Fitting an Antibody to a Mixed Surface on an ArpU Family Regulator

A surface that mixes oily and charged groups poses a chemical problem: a binder must cover the former without stripping water from the latter and leaving them unpaired. The site on this target, an ArpU family transcriptional regulator, set a tryptophan and several leucines among glutamates. The binder was an antibody Fv, and a script chose each edit and applied it to the working design, the best found so far. All structures and binding outcomes described here were computed, and none was measured.

Target sequence: MLELFREIDEKATQVKAKKILQIYRRLCRIAGSEYTVRSASAFSDQPRSKNNQPSKGLETFVVKRLDAEREKAEIDKAISLLSSDMYKEILIRRFCKARQCSNICIYMDLDLSESEFYREQSKALLEFAEWYKAGELLVFKP

Starting design: VH: QVQLVQSGAEVKKPGASVKVSCKAFGYTFTSHLIHWVRQAPGQGLEWVGWIRPINGLTNYAQKFQGRVTMTRDTSISTAYMELSRLRSDDTAVYYCARGAHYPFILAIWGQGTMVTVSS VL: DIQMTQSPSSVSASVGDRVTIACRASESVYNKLNWYQQRPGKAPQLLIYAASNLVSGVPSRFSGSGSGTDFTLTINSLQPEDFATYYCQQAYSLRPTFGGGTKLEIK

Co-folded model of the target and the binder:
Amino acid sequence: MLELFREIDEKATQVKAKKILQIYRRLCRIAGSEYTVRSASAFSDQPRSKNNQPSKGLETFVVKRLDAEREKAEIDKAISLLSSDMYKEILIRRFCKARQCSNICIYMDLDLSESEFYREQSKALLEFAEWYKAGELLVFKP
Amino acid sequence: QVQLVQSGAEVKKPGASVKVSCKAFGYTFTSHLIHWVRQAPGQGLEWVGWIRPINGLTNYAQKFQGRVTMTRDTSISTAYMELSRLRSDDTAVYYCARGAHYPFILAIWGQGTMVTVSS
Amino acid sequence: DIQMTQSPSSVSASVGDRVTIACRASESVYNKLNWYQQRPGKAPQLLIYAASNLVSGVPSRFSGSGSGTDFTLTINSLQPEDFATYYCQQAYSLRPTFGGGTKLEIK
Repeated sequence: MLELFREIDEKATQVKAKKILQIYRRLCRIAGSEYTVRSASAFSDQPRSKNNQPSKGLETFVVKRLDAEREKAEIDKAISLLSSDMYKEILIRRFCKARQCSNICIYMDLDLSESEFYREQSKALLEFAEWYKAGELLVFKP
Repeated sequence: QVQLVQSGAEVKKPGASVKVSCKAFGYTFTSHLIHWVRQAPGQGLEWVGWIRPINGLTNYAQKFQGRVTMTRDTSISTAYMELSRLRSDDTAVYYCARGAHYPFILAIWGQGTMVTVSS
Repeated sequence: DIQMTQSPSSVSASVGDRVTIACRASESVYNKLNWYQQRPGKAPQLLIYAASNLVSGVPSRFSGSGSGTDFTLTINSLQPEDFATYYCQQAYSLRPTFGGGTKLEIK
């Protein structure tokens, strides 16, 4: 009960949320580039010096890809549950889209002032932290 | 103090609808999910769904899709659950419960509302 | 939806006994598992969240453990007020689900 009713340390929580979001693009690369039909064909074109343990390398590759897909899905789920489309757009454009825009590009495209952009992003990060893995990123004041 | 107060008991005939209310006190109503959980006599707890009061987003248990509607009125800090096409096996106590900052930890419970469906 | 299976469905025990209640999820819920106590005629009350964290004011004779799919609630040295029904609930998915309950009765 004490932890459940304590005030959130907003800055610490936002830092954790940002750290998770910052790995999103790498998760997409691992999940998408390591285990496609075309990639599997490319790996089979050239035997790896008669290494008779491709199943070990393949198992590690598949496990890394599955882990990345799973972690990407956790981020996607949390973003989908944000209360405002503005929050979603901010986090998607900043952290998720393959081509990263500058912050100036983002807030001009969204018709926000610079100060509105950072205020809305702060709110979006806090909401993201509440949803991500059922609140795993929340930090509470002592 | 934080509490949830529910509307009174209801008796309904099969085929009717019921709307149960849950009024929140002592906290910012829009900051936490409201869950609905029911319990048939002598039976276990069954999650019905949640509503997010700030935007009205809902998520329902698959069993209740198409028969349940959850709404809220933020001006009076009240959540509602409406269940339609009632059957005798919908007879239960219906609880509202509030999430915490961890949205799926049901930390605060209403007193329950008995809904009886009988011919 | 993630199915939660509790066992036993009921248990008869004496004051002072140690009781263990099991809860199994149909897929991993990590540590996102909560326990509730419900006394007859009352609303449920949260006892434990995130598998092992006792809610403030819950006696230390209650403990929770487990992760993934298998969880336990243990009550050491039962007291008269512990005779109630206990529910597990997964808090991992967007659609939380409860176990079937375990009724703890006085012998």

Binder residues are labelled heavy or light and numbered sequentially along each chain, not by an antibody convention. At the start, heavy L33, W50, R52 and F104 and light L94 gathered around target W131, while the third heavy-chain binding loop, CDR-H3, also reached target L4, I8, L138 and F140.

With light Y49→I, the predicted complex seemed about as tightly bound as before. This framework tyrosine had hydrogen-bonded to target E3 and rested against target L4. Isoleucine lost the bond and only grazed L4, and light V55 lost contact with target M1. These contacts apparently contributed little, and the working design stayed unchanged.

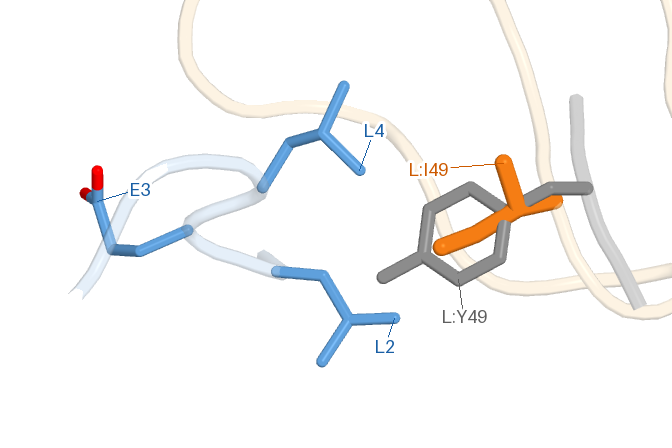
Light Y49→I is shown with the old side chain in gray, the new one in orange and target L2, E3 and L4 in blue. Only one of the repeated predictions is pictured each time, with dashes for its possible hydrogen bonds; a bond that most other predictions lack is treated as absent in the text.

With heavy R52→F, the binder was predicted to hold the target far less tightly. This CDR-H2 arginine had formed a salt bridge with target E127, donated a hydrogen bond to the backbone of target L81 and lain against target W131. The variant could not be placed reliably and was dropped. Phenylalanine can pack against tryptophan but supplies neither charge nor a donor, which probably explained the loss.

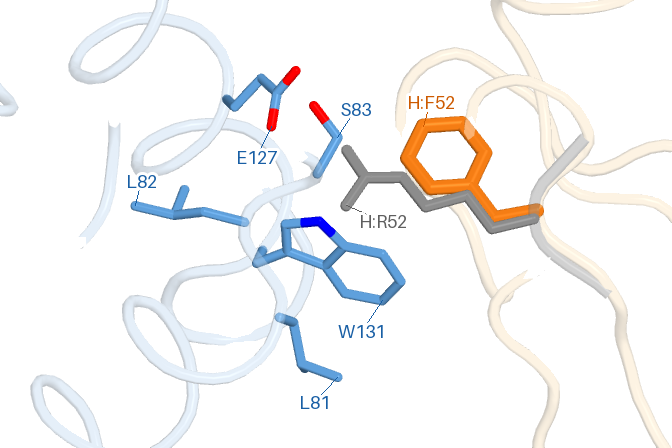
Heavy R52→F is overlaid on the earlier pose beside target L81, E127 and W131.

The computed effect of heavy W50→Y on binding was negative. The CDR-H2 tryptophan had packed against target W131, and the smaller tyrosine ring may have covered it less well. No dependable arrangement emerged to confirm this, and tryptophan was retained.

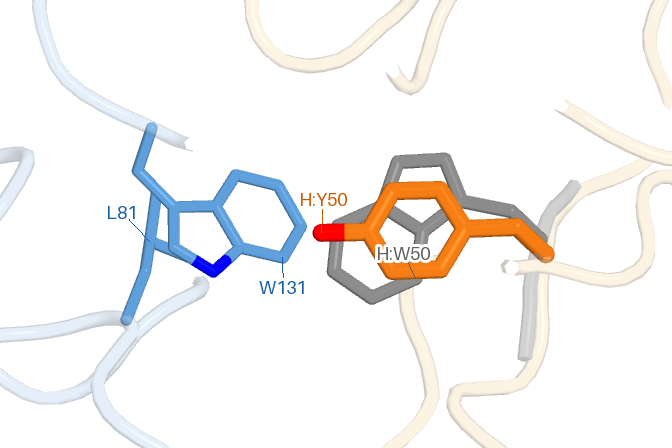
Heavy W50→Y appears with target L81 and W131.

When heavy F104→P was introduced, the prediction was severe impairment. The CDR-H3 phenylalanine had contacted target W131 and A134, whereas the variant's position was uncertain. Proline removes the aromatic ring, restricts the backbone and eliminates an amide hydrogen, so it may have distorted the loop. The edit was discarded.

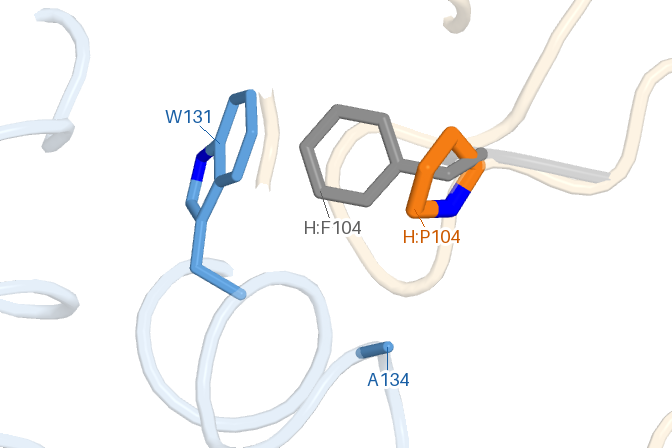
Heavy F104→P is superimposed on the earlier pose near target W131 and A134.

With heavy P103→I, the modelled complex seemed roughly as tightly bound. This CDR-H3 proline had only brushed target E130, W131 and A134, and isoleucine packed more fully against E130 and W131. Elsewhere, heavy A100 and light Y49 gained target F5 and light V55 gained target L4, but heavy I108 lost F5 and light Y49 lost target E3 and L4. Gains and losses may have cancelled, and proline stayed.

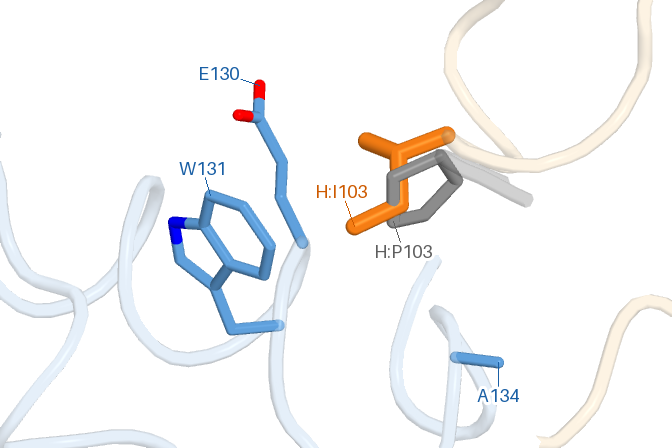
Heavy P103→I is drawn beside target E130, W131 and A134.

With heavy A100→G, the binder was predicted to bind more tightly, and this variant became the working design. The CDR-H3 alanine had touched target L4, while glycine made no persistent target contact, so the contacts did not explain the gain. Glycine permits more backbone angles, which might have let the loop settle more comfortably.

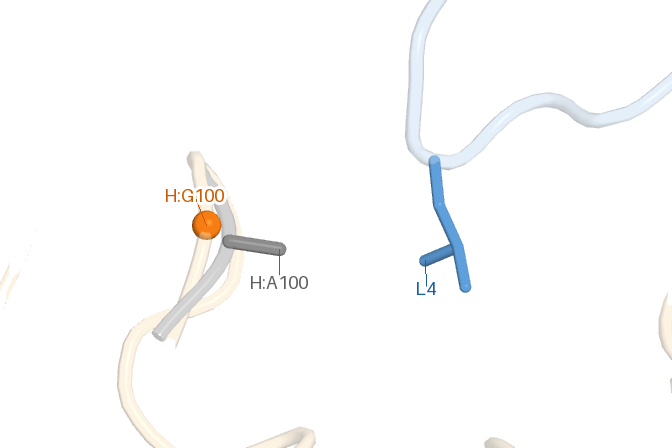
Heavy A100→G is shown near target L4.

The predicted effect of heavy R52→K was strongly negative, and arginine was kept. Lysine preserved the positive charge, yet the variant had no reliable placement. Charge alone therefore seemed insufficient. Arginine's flat guanidinium group donates hydrogen bonds in several directions, plausibly letting it link target E127 and the L81 backbone while lying against W131.

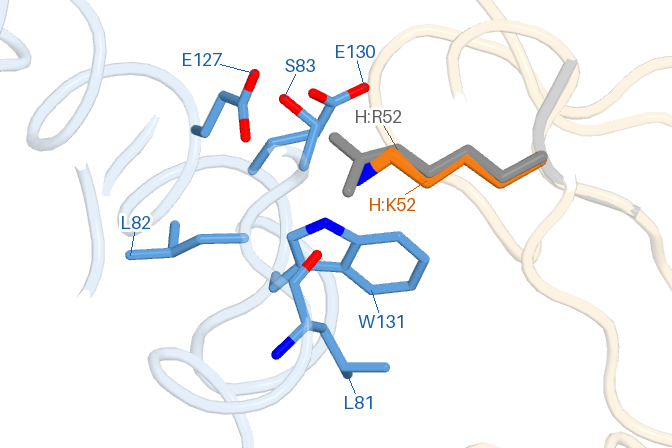
Heavy R52→K is laid onto the earlier pose with target L81, E127, E130 and W131.

For heavy R52→T, the computed verdict was severe impairment, and the edit was set aside. How this variant sat on the target was unclear. Threonine can form hydrogen bonds, but it is uncharged and was probably too short to replace arginine's links to target L81 and E127.

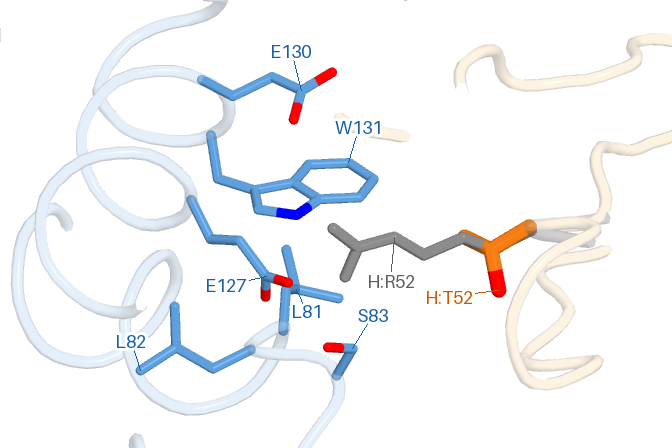
Heavy R52→T is overlaid on the earlier pose near target L81, S83, E127 and W131.

With heavy H101→F, the predicted complex seemed far more loosely bound. This CDR-H3 histidine had packed against target I8 and F140, nonpolar partners that might have suited phenylalanine. The variant gave no trustworthy pose, however, suggesting that histidine's smaller size or polar ring nitrogens mattered. Histidine remained.

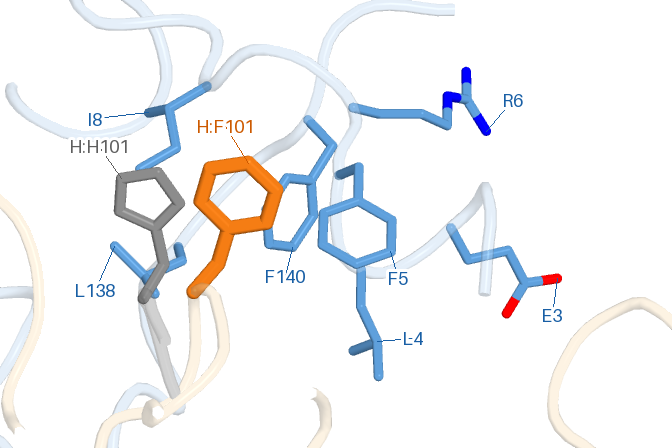
Heavy H101→F appears among target residues including L4, I8, L138 and F140.

With heavy R52→N, the binder was expected to bind far less tightly, and the working design was unchanged. The new contacts could not be established. Asparagine offers hydrogen-bond donors, but it lacks a charge for target E127 and presumably could not match arginine's reach toward target L81 and W131.

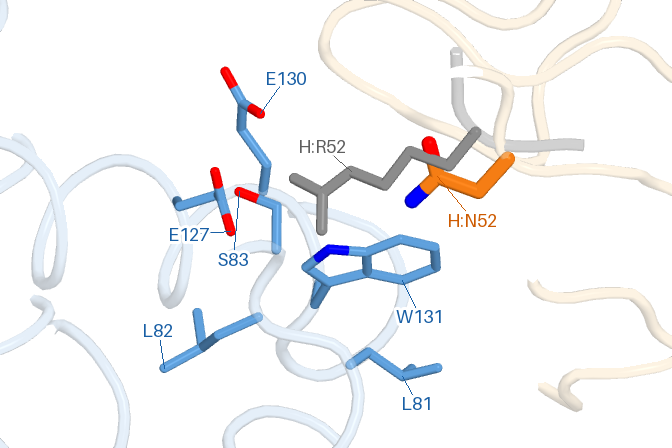
Heavy R52→N is drawn with target L81, E127 and W131.

The modelled effect of heavy I105→V on binding was positive, and the edit joined heavy G100 in the working design. The CDR-H3 isoleucine had packed against target L4, which valine, one carbon smaller, only skimmed. Reduced contact did not itself explain the improvement, although less bulk may have eased the fit of the loop.

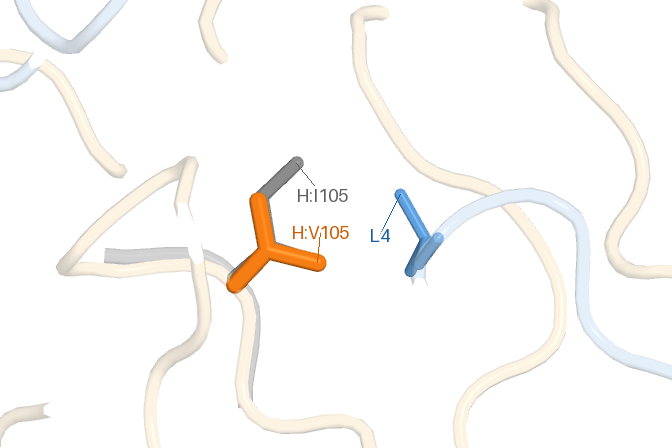
Heavy I105→V is shown beside target L4.

When light Y49→I was introduced into this updated design, the prediction was essentially no change. Tyrosine now packed against target L4 without its earlier bond to target E3. Isoleucine preserved the packing, and light S56 gained a contact with E3. Either side chain seemed adequate, and the edit was not carried forward.

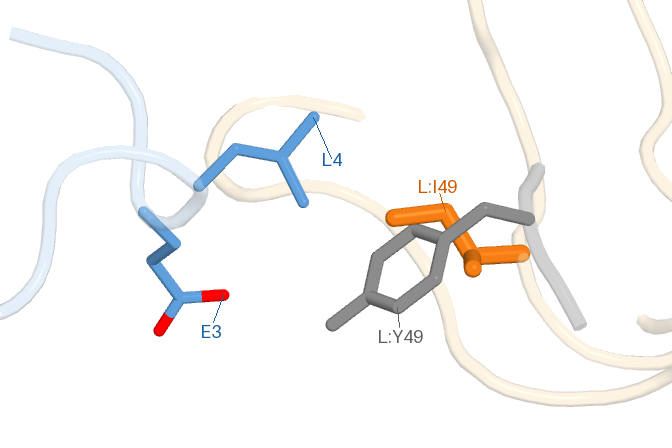
Light Y49→I appears next to target E3 and L4.

With heavy F104→L, the computed complex seemed about as tightly bound, and phenylalanine stayed. By this stage its ring only grazed target W131 and A134, and leucine made no lasting target contact. This tolerance suggested that the earlier proline had done its harm through the backbone, although that edit was made in a different background.

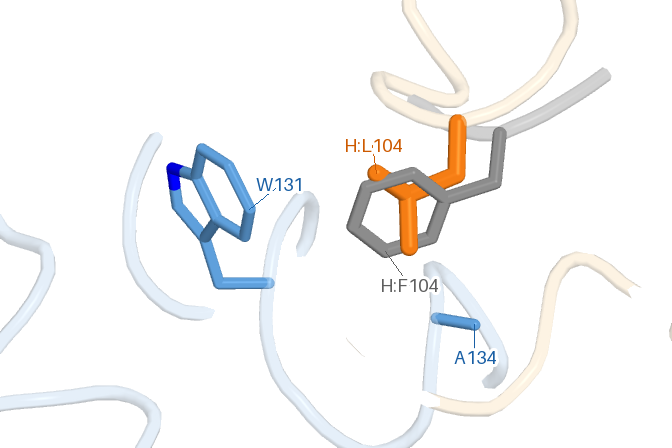
Heavy F104→L is drawn near target W131 and A134.

With heavy F104→H, the binder was predicted to hold the target more tightly, and the edit entered the working design. Histidine kept a glancing contact with target W131 and lost the one with target A134, so added packing at this position did not account for the gain. A smaller, polar ring may have better suited a position so little engaged with the target.

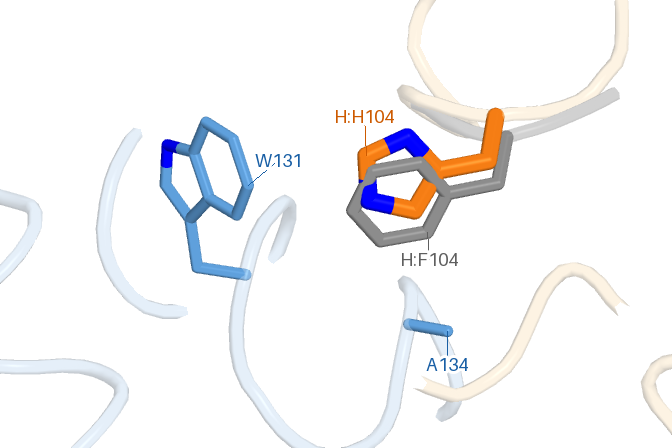
Heavy F104→H is shown with target W131 and A134.

The predicted effect of heavy R52→V was negative, and arginine was retained. In the working design it packed against target S83 and W131 while bonding to target E127 and the L81 backbone. Valine kept only a faint touch on W131, consistent with a need for arginine's combination of length, charge and hydrogen bonding.

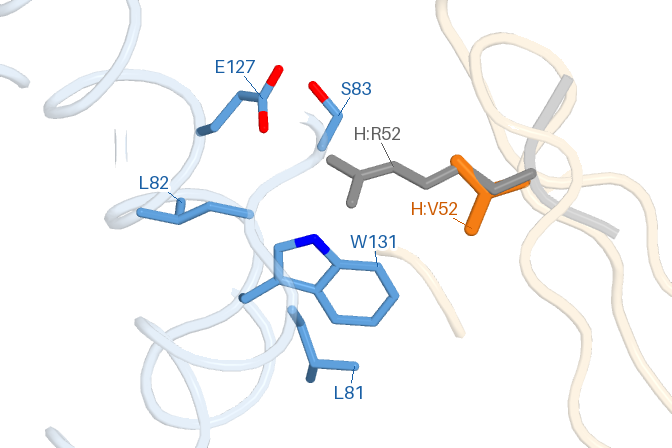
Heavy R52→V appears beside target L81, S83, E127 and W131.

For light K32→L, the computed verdict was severe impairment, and the edit was rejected. This CDR-L1 lysine had packed against target A134 and formed a salt bridge with target E136. Leucine kept the packing but lost the bridge, which pointed to the charge as the important feature. Heavy H101 also lost target F140 and light Y49 lost target L4, suggesting a wider shift of the interface.

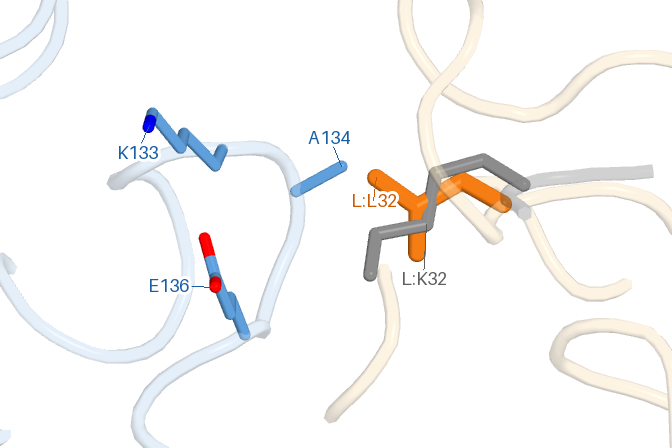
Light K32→L is drawn with target K133, A134 and E136.

The best design overall carried heavy A100→G, I105→V and F104→H, all in CDR-H3. Its predicted binding was far better than that of the starting design, although confidence in the modelled interface was only moderate.

Final design: VH: QVQLVQSGAEVKKPGASVKVSCKAFGYTFTSHLIHWVRQAPGQGLEWVGWIRPINGLTNYAQKFQGRVTMTRDTSISTAYMELSRLRSDDTAVYYCARGGHYPHVLAIWGQGTMVTVSS VL: DIQMTQSPSSVSASVGDRVTIACRASESVYNKLNWYQQRPGKAPQLLIYAASNLVSGVPSRFSGSGSGTDFTLTINSLQPEDFATYYCQQAYSLRPTFGGGTKLEIK

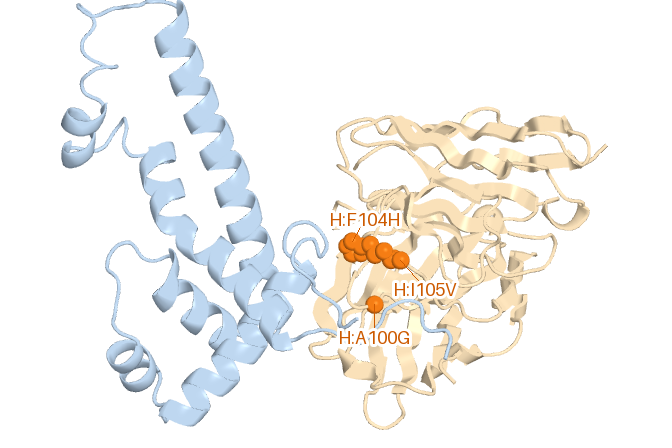
The whole final complex is shown with the target in pale blue, the binder in pale orange and the side chains that differ from the start as orange spheres.

Taken together, the predictions favored a binder that surrounded target W131 with nonpolar surface and gave the site's glutamates polar partners. Heavy L33, W50 and P103 and light L94 supplied the packing, with tryptophan preferred to tyrosine at heavy 50. Heavy 52 called for arginine, linking target E127 to the L81 backbone, and light 32 for a positive side chain facing target E136. Heavy 101 favored histidine, which in the final model touched target I8 and F140 and hydrogen-bonded to target E130. Heavy Y102 covered target G135, L138 and F140, and light Y92 bonded to target E74, although these, like heavy L33 and light L94, were never varied.

Around those anchors, the predictions favored smaller residues in CDR-H3: glycine at heavy 100, histidine at heavy 104 and valine at heavy 105. They were indifferent to isoleucine at light 49 or heavy 103. They argued against proline at heavy 104, against trading heavy H101 or light K32 for purely nonpolar side chains, and against every replacement tried for heavy R52, even one that kept its charge.